# Mutating a minibinder against an HTH tetR-type domain-containing protein

The target was an HTH tetR-type domain-containing protein from the Terrabacteria group.

Target sequence: MPKLVNYEERRRELALAAWRVIRRDGVEGASVREVAREAGLSTGSLRHYFRSQPELLTFAMRHVMERVERRAAGVPRPAEPLEAAKVVLAELLPLDEERRAENEVWVAFVARAMVDAPLAALRDEAYDRLRGACARWITELRPAGADEERVLETERLFGLIDGLAVHAAMRPGLATPDLLSAVLENHLEQLVQAKPTGTAGEP

Starting binder sequence: NELIEELKELAKEIKEIKPDNLLQAHKVHRQIYYALREAMREGIDTEEAKEKIREEIKKYREEHPDASKRVKSALKSIEAILEAV

Co-folded model of the target and the binder:
């Protein structure tokens, strides 16, 4: 087998080990030593793959984004754009145990990035990717919309999804999967029905 | 098969959706979607279950012409995933 394929497979396994440590002990608990212990490796062996905690955390978080993106790309899509948006964007919400696990790791990382400058660049990249996905959906859902309207609606959809993810992690008994789905779908319904922002008819 | 039985039970739950209960309707939609997606992943033939779901939607529309816009939208969303999956 190609050595690069085995190397990347092991890096993914180590990312999953890091996720388990983060979920159990928080980001502070996800040191190189603790993740090596979780993976059944020596610290020296793990350093072959990741030289530092920031590098390990960066890879683990990129792995979350990659899993979400692959899942969203692979869902069967209804032909109508509104219905397609409902199923694809739902992959960004923690609507089952696997997605809940991913979301908990994500929220913990974003919170840590507020006080950890090396991690802030990755958070910004992840947010840019999410915003970019929202922008593409806004274009498909409102193809006649003005550029200014698309910017505002992109930020609204981005903020909604991010906020729902935070609420699901912080208040899971109240921000239930049924409620998250309903809020997303209701927003998408309103989005396609809304009049363009800044039309001549507004006061 | 457990997924087929789940889909058949969800078809029966459609008739229980209250005409103004958006959350109930979305729950049924979400559960059908996940069951269909899992069945697709496992290569399970769901066509009979899909037809039962279509039948229950048709009956629901006949029995509840005054259902809310949001409940009607959720039924349309169920039909859309039946076509896609």
């Amino acid at each position: 087998m190609p050595k690069l394929v085995n190397y990347e497979e092991r890096r993914r396994e180590l990312a999953l080990a890091a996720w388990r440590v983060i979920r159990r002990d928080g980001v502070e608990g996800a040191s190189v030593r603790e993740v090596a212990r979780e993976a059944g490796l020596s610290t020296g062996s793990l350093r072959h793959y990741f030289r530092s905690q920031p590098e390990l955390l960066t890879f683990a978080m990129r792995h979350v984004m990659e899993r979400v993106e692959r899942r969203a790309a692979g869902v069967p899509r209804p032909a109508e754009p509104l219905e397609a948006a409902k199923v694809v964007l739902a992959e960004l919400l923690p609507l089952d145990e696997e997605r809940r696990a991913e979301n908990e790791v994500w929220v913990a990382f974003v919170a840590r990035a507020m006080v950890d400058a090396p991690l802030a660049a990755l958070r910004d990249e992840a947010y840019d990717r999410l915003r970019g996905a929202c922008a593409r959906w806004i274009t498909e859902l409102r193809p006649a919309g003005a550029d200014e309207e698309r910017v505002l609606e992109t930020e609204r959809l981005f903020g909604l999804i991010d906020g729902l993810a935070v609420h699901a992690a912080m208040r899971p008994g109240l921000a239930t999967p049924d409620l998250l789905s309903a809020v997303l779908e209701n927003h998408l319904e309103q989005l396609v029905q809304a009049k363009p922002t800044g039309t001549a008819g507004e006061p | 098969n457990e997924l087929i039985e789940e889909l058949k039970e969800l078809a029966k739950e459609i008739k229980e959706i209250k005409p103004d209960n958006l959350l109930q309707a979305h729950k049924v939609h979400r559960q059908i979607y996940y069951a269909l997606r899992e069945a697709m992943r496992e290569g399970i033939d769901t066509e009979e279950a899909k037809e039962k779901i279509r039948e229950e939607i048709k009956k629901y529309r006949e029995e509840h012409p005054d259902a809310s816009k949001r409940v009607k939208s959720a039924l349309k969303s169920i039909e859309a995933i039946l076509e896609a999956v």

All structures and binding outcomes described here were predicted by computation, and none was measured in an experiment.

## Design 1: Arg30→Tyr

The mutation Arg30→Tyr, in helix 2 of the binder, ranked lower than the starting sequence. Arginine had rested against target Pro177 and formed a salt bridge with target Asp178. With tyrosine, the binder could not be placed reliably on the target. Loss of the charge pair was a plausible cause, and Arg30 was kept.

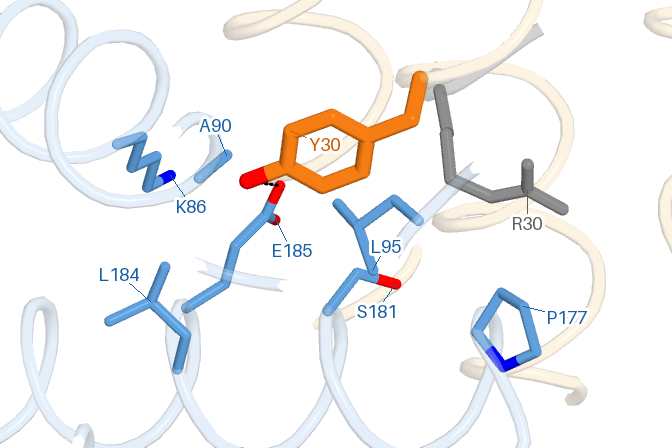
Arg30→Tyr, with the old side chain in gray, the new one in orange, and target residues including Leu95, Pro177 and Ser181 in blue. Each close-up shows one of several predicted models, with close polar atoms joined by dashes; only those that persist from model to model count as bonds in the text.

## Design 2: Arg30→Leu

Arg30→Leu was also disfavored by the calculation, and again no dependable binding arrangement emerged. Leucine offered a nonpolar surface but no charge to pair with target Asp178. Since neither an aromatic nor an aliphatic residue could replace arginine, the position appeared to need a long, positive side chain. The starting sequence remained the running best.

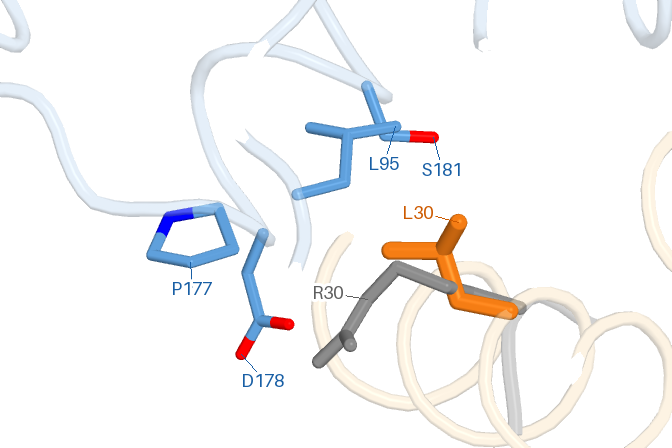
Arg30→Leu beside target Leu95, Pro177, Asp178 and Ser181.

## Design 3: His29→Lys

With His29→Lys, also in helix 2, predicted affinity rose. The histidine's hydrogen bond to target Glu185 became a salt bridge, and lysine's full positive charge probably suited the carboxylate better than a largely neutral ring had. Nearby, binder His26 moved its hydrogen bond from target Glu185 to Ser181, while binder Lys76 lost its salt bridge with target Glu80. This design became the running best.

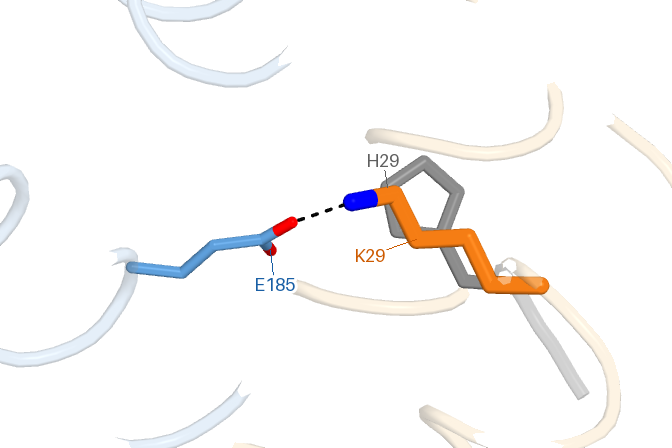
His29→Lys next to target Glu185.

## Design 4: Lys58→Glu

Lys58→Glu, a charge reversal in binder helix 3, left the ranking essentially unchanged. Neither side chain made lasting contact with the target, which probably explained why the sign of the charge mattered so little. The mutation was not carried forward.

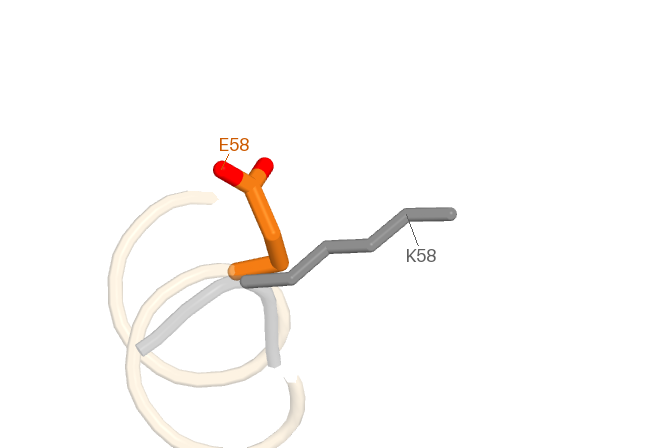
Lys58→Glu, with no target residue near enough to be shown.

## Design 5: Lys29→Leu

The design carrying Lys29→Leu was inferior to the running best by the score. Leucine only grazed target Glu185, with which lysine had formed a salt bridge. New packing appeared between binder His26 and target Ser181, and between binder Ile81 and target Val87, but it apparently did not make up for the missing charge pair. Lys29 was retained.

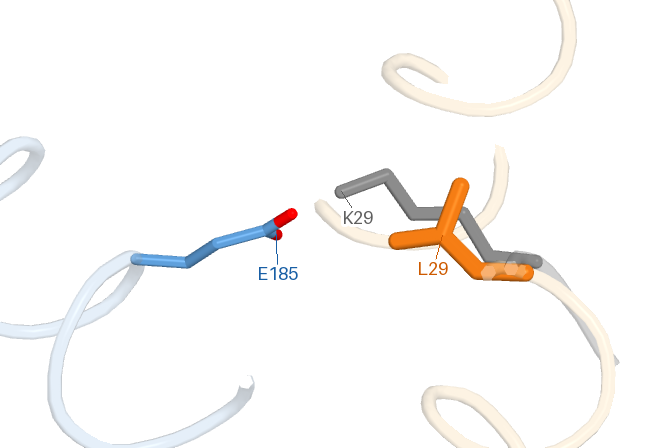
Lys29→Leu alongside target Glu185.

## Design 6: Ser77→Arg

Predicted affinity fell sharply with Ser77→Arg in binder helix 4. The small serine had made hydrogen bonds to both Glu83 and Lys86 of the target, whereas the arginine variant gave no trustworthy model of the complex. Arginine may have been too large for the site, and its charge may have been unwelcome beside target Lys86. The mutation was discarded.

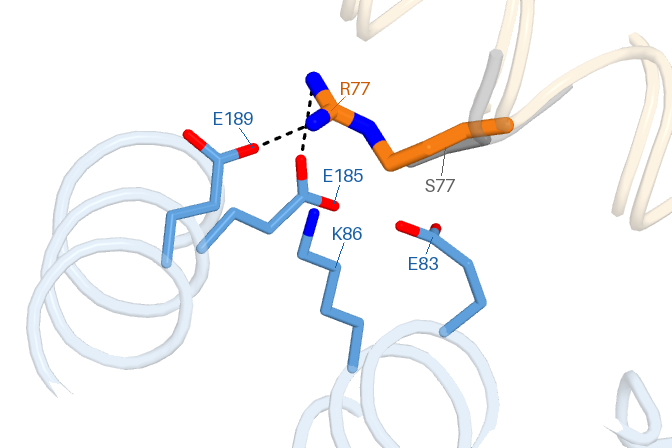
Ser77→Arg among target Glu83, Lys86, Glu185 and Glu189.

## Design 7: Ser77→Gln

Ser77→Gln was strongly disfavored as well, and the binder's placement was again uncertain. Glutamine is neutral and can donate and accept hydrogen bonds, so charge repulsion could not account for both results. The likelier common factor was size, with serine's short hydroxyl group reaching target Glu83 and Lys86 in a space too tight for longer side chains. The binder kept Ser77.

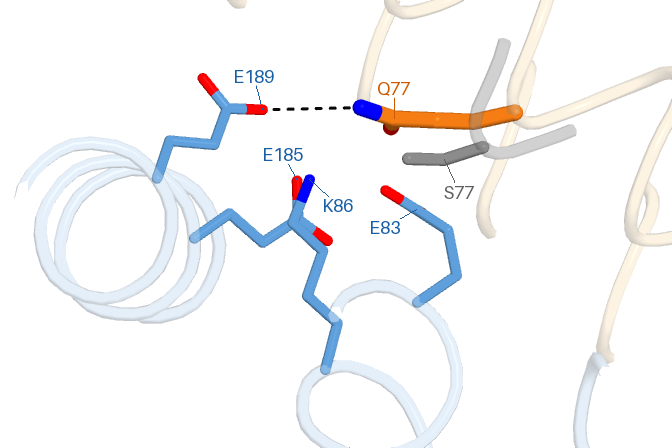
Ser77→Gln with target Glu83, Lys86, Glu185 and Glu189.

## Design 8: Arg70→Gln

Arg70→Gln, in helix 4, ranked higher than the running best. Arginine had formed a hydrogen bond with target Asn186, which glutamine scarcely reached, so the local contacts did not explain the gain. Farther along the helix, however, binder Lys76 recovered its salt bridge with target Glu80. The shorter, neutral residue may have let the helix settle more favorably. The new running best carried both Lys29 and Gln70.

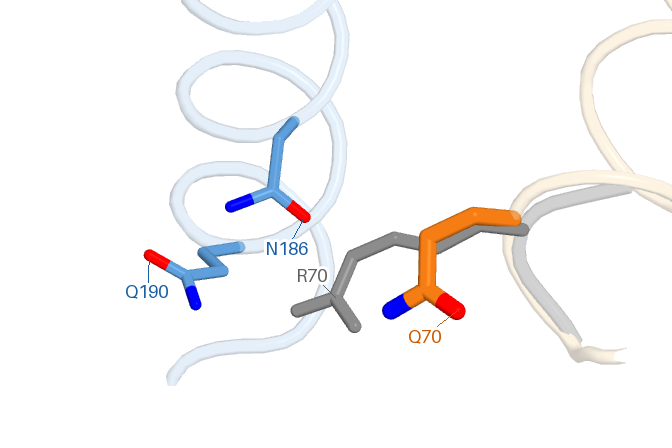
Arg70→Gln near target Asn186 and Gln190.

## Design 9: Ile81→Ala

Ile81→Ala, toward the end of helix 4, lowered predicted affinity. Isoleucine had lightly brushed target Val87, and alanine made no persistent contact at all. In addition, binder His26 lost its hydrogen bond to target Ser181, and binder Arg30 no longer lay against target Leu95 and Pro177. Bulk at position 81 therefore seemed to help support the wider interface, and the alanine was not adopted.

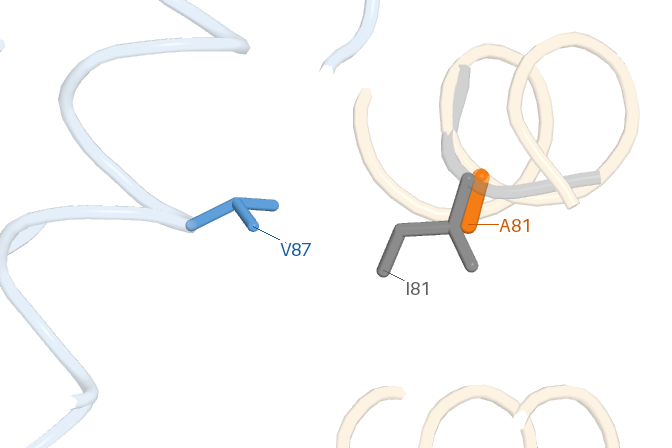
Ile81→Ala opposite target Val87.

## Design 10: Ala80→Ile

The calculation disfavored Ala80→Ile in helix 4. Both residues sat against target Pro78 and Glu83, so the larger one gained no partners, but contacts shifted along binder helix 2. There, His26 lost its hydrogen bond to target Ser181, Arg30 lost its packing and backbone hydrogen bond with target Leu95, and Lys29 came close to the like-charged target Lys86. Binder Tyr34 did gain a hydrogen bond to target Arg99. The branched side chain may have nudged the binder out of position, and the running best was unchanged.

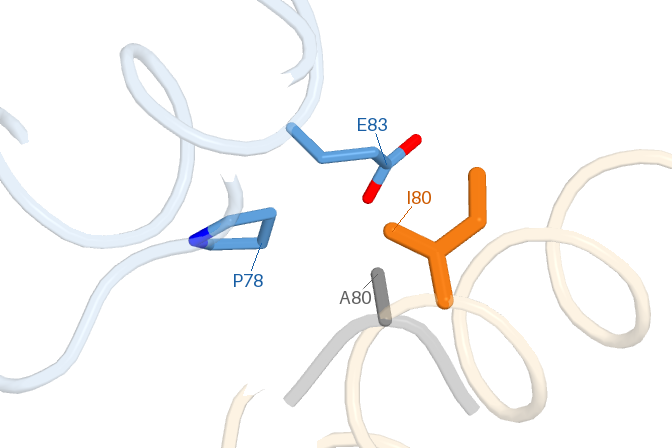
Ala80→Ile against target Pro78 and Glu83.

## Design 11: Ala80→Arg

Ala80→Arg also ranked below the running best. Arginine preserved the packing against target Pro78 and Glu83 and even added a salt bridge with target Glu80, so the contacts alone did not account for the result. Taken with the isoleucine variant, it suggested that this site preferred a small residue that let the helix lie close to the target. Binder Ala80 stayed.

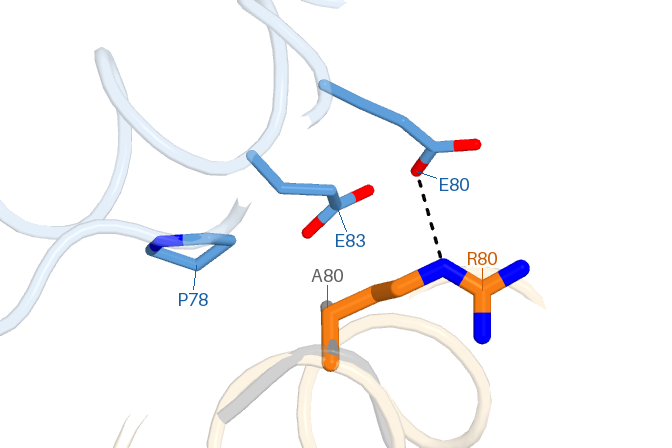
Ala80→Arg in the binder, with Pro78, Glu80 and Glu83 of the target.

## Design 12: His26→Gln

His26→Gln, in helix 2, was about level with the running best by the score. Histidine had made a hydrogen bond to target Ser181 and leaned on Ala182 and Glu185. Glutamine engaged the same three residues, bonding to Glu185 and lying against the other two. Binder Arg30 lost its contacts with target Leu95, at no evident net cost. Glutamine's similar reach and polarity apparently made it a fair substitute, but with nothing gained, His26 was kept.

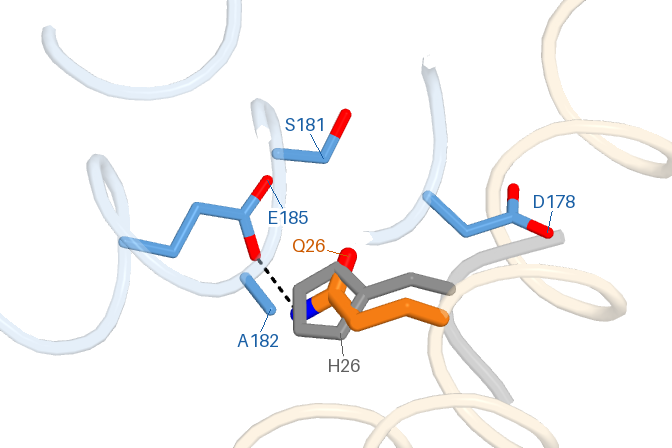
His26→Gln beside target Asp178, Ser181, Ala182 and Glu185.

## Design 13: His26→Asn

With His26→Asn, predicted affinity fell. Asparagine made only glancing contact with target Ala182 and Glu185 and formed no hydrogen bond to Ser181. Binder Arg30 also lost its hydrogen bond to the backbone of target Leu95. Asparagine has the same amide as glutamine on a chain one carbon shorter, so insufficient reach was the likely problem. Histidine again remained in place.

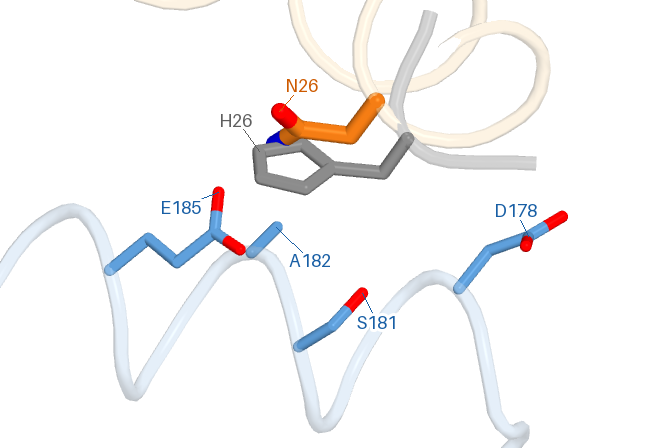
His26→Asn near target Asp178, Ser181, Ala182 and Glu185.

## Design 14: Ile81→Tyr

Ile81→Tyr was favored by the calculation. Where isoleucine had just skimmed target Val87, tyrosine packed against both Val87 and Pro76, and binder Lys29 gained a hydrogen bond to target Ser181. The design improved even though binder Arg30 lost its contacts with target Leu95 and binder Tyr33 left target Val87. The progression from alanine through isoleucine to tyrosine suggested that fuller coverage of this nonpolar patch was beneficial. Tyr81 joined Lys29 and Gln70 in the running best.

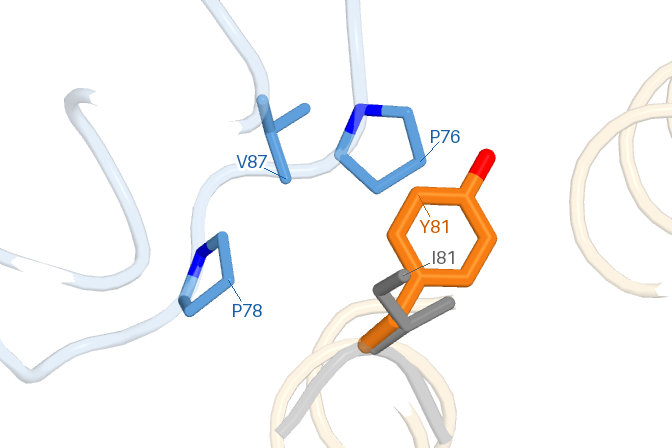
Ile81→Tyr with target Pro76, Pro78 and Val87.

## Design 15: Ala84→Trp

Ala84→Trp, at the end of helix 4, ranked far lower than the running best. Like alanine, tryptophan lay against the target loop of Pro76, Arg77 and Pro78, and it added a hydrogen bond to the backbone of target Arg77. However, binder Tyr81 lost its packing with target Pro76, and binder Lys76 lost its salt bridge with target Glu80. The large indole ring probably disturbed the fit of the helix along this loop. Ala84 was retained.

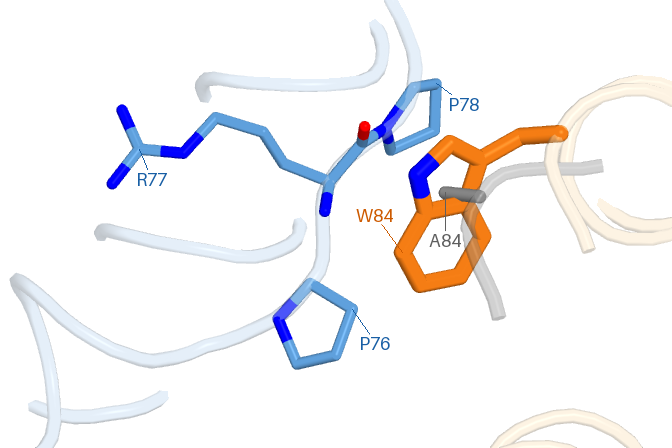
Ala84→Trp beside target Pro76, Arg77 and Pro78.

## Design 16: Lys29→Leu

Lys29→Leu, now made in a binder carrying Gln70 and Tyr81, was far inferior by the score and was discarded. Lysine had provided both a salt bridge to target Glu185 and a hydrogen bond to target Ser181, while leucine made only marginal contact with either. Binder Tyr33 regained its packing with target Val87, evidently without compensating. The penalty exceeded that in design 5, perhaps because the mutation now removed an additional polar interaction.

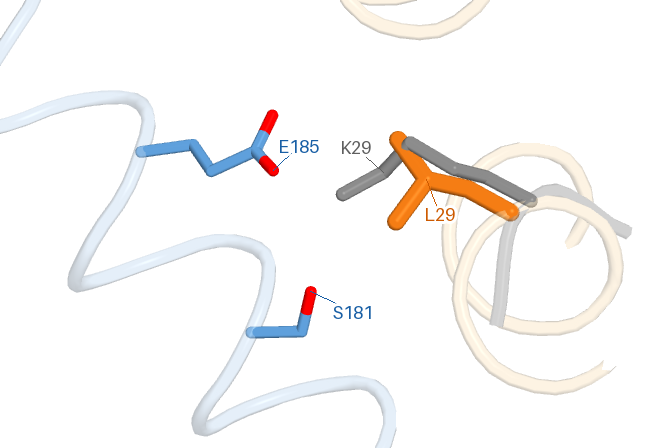
Lys29→Leu next to target Ser181 and Glu185.

## The final design and what the target favored

The best overall was design 14, which combined His29→Lys, Arg70→Gln and Ile81→Tyr. It ranked far higher than the starting sequence, and its interface was predicted with confidence.

Final binder sequence: NELIEELKELAKEIKEIKPDNLLQAHKVKRQIYYALREAMREGIDTEEAKEKIREEIKKYREEHPDASKQVKSALKSIEAYLEAV

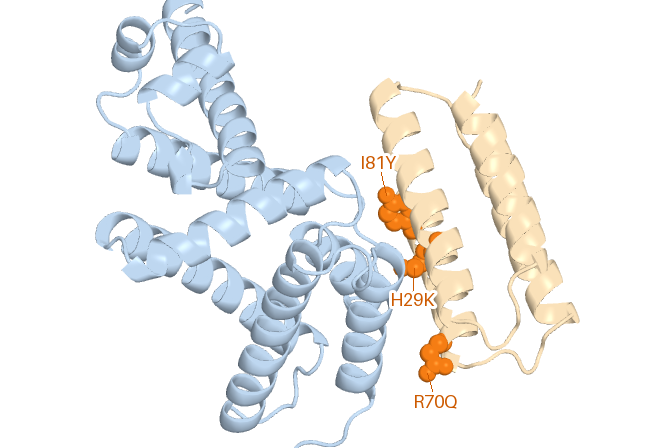
The whole final complex, with the target in pale blue, the binder in pale orange and the side chains that differ from the start as orange spheres.

Binder helices 2 and 4 carried the modelled interface. On helix 2, the predictions favored long, positive side chains facing the target's acidic residues, with Lys29 paired to target Glu185 and Arg30 to target Asp178. Position 26 suited a polar residue with the reach of histidine or glutamine. Binder Arg37 and Arg41 formed further salt bridges, and Leu23 and Met40 added nonpolar packing, although none of these was varied.

On helix 4, the predictions favored small residues where the binder lay close to the target: Ser77 at target Glu83 and Lys86, and Ala80 and Ala84 along the target's proline-containing loop. Added bulk helped at position 81, where tyrosine covered target Pro76 and Val87. Glutamine was preferred to arginine at position 70, possibly through an indirect effect.

The changes to avoid, according to the predictions, were removing the positive charge at binder position 29 or 30, shortening the side chain at 26 or 81, and enlarging it at 77, 80 or 84, even when the larger residue offered a new salt bridge or hydrogen bond.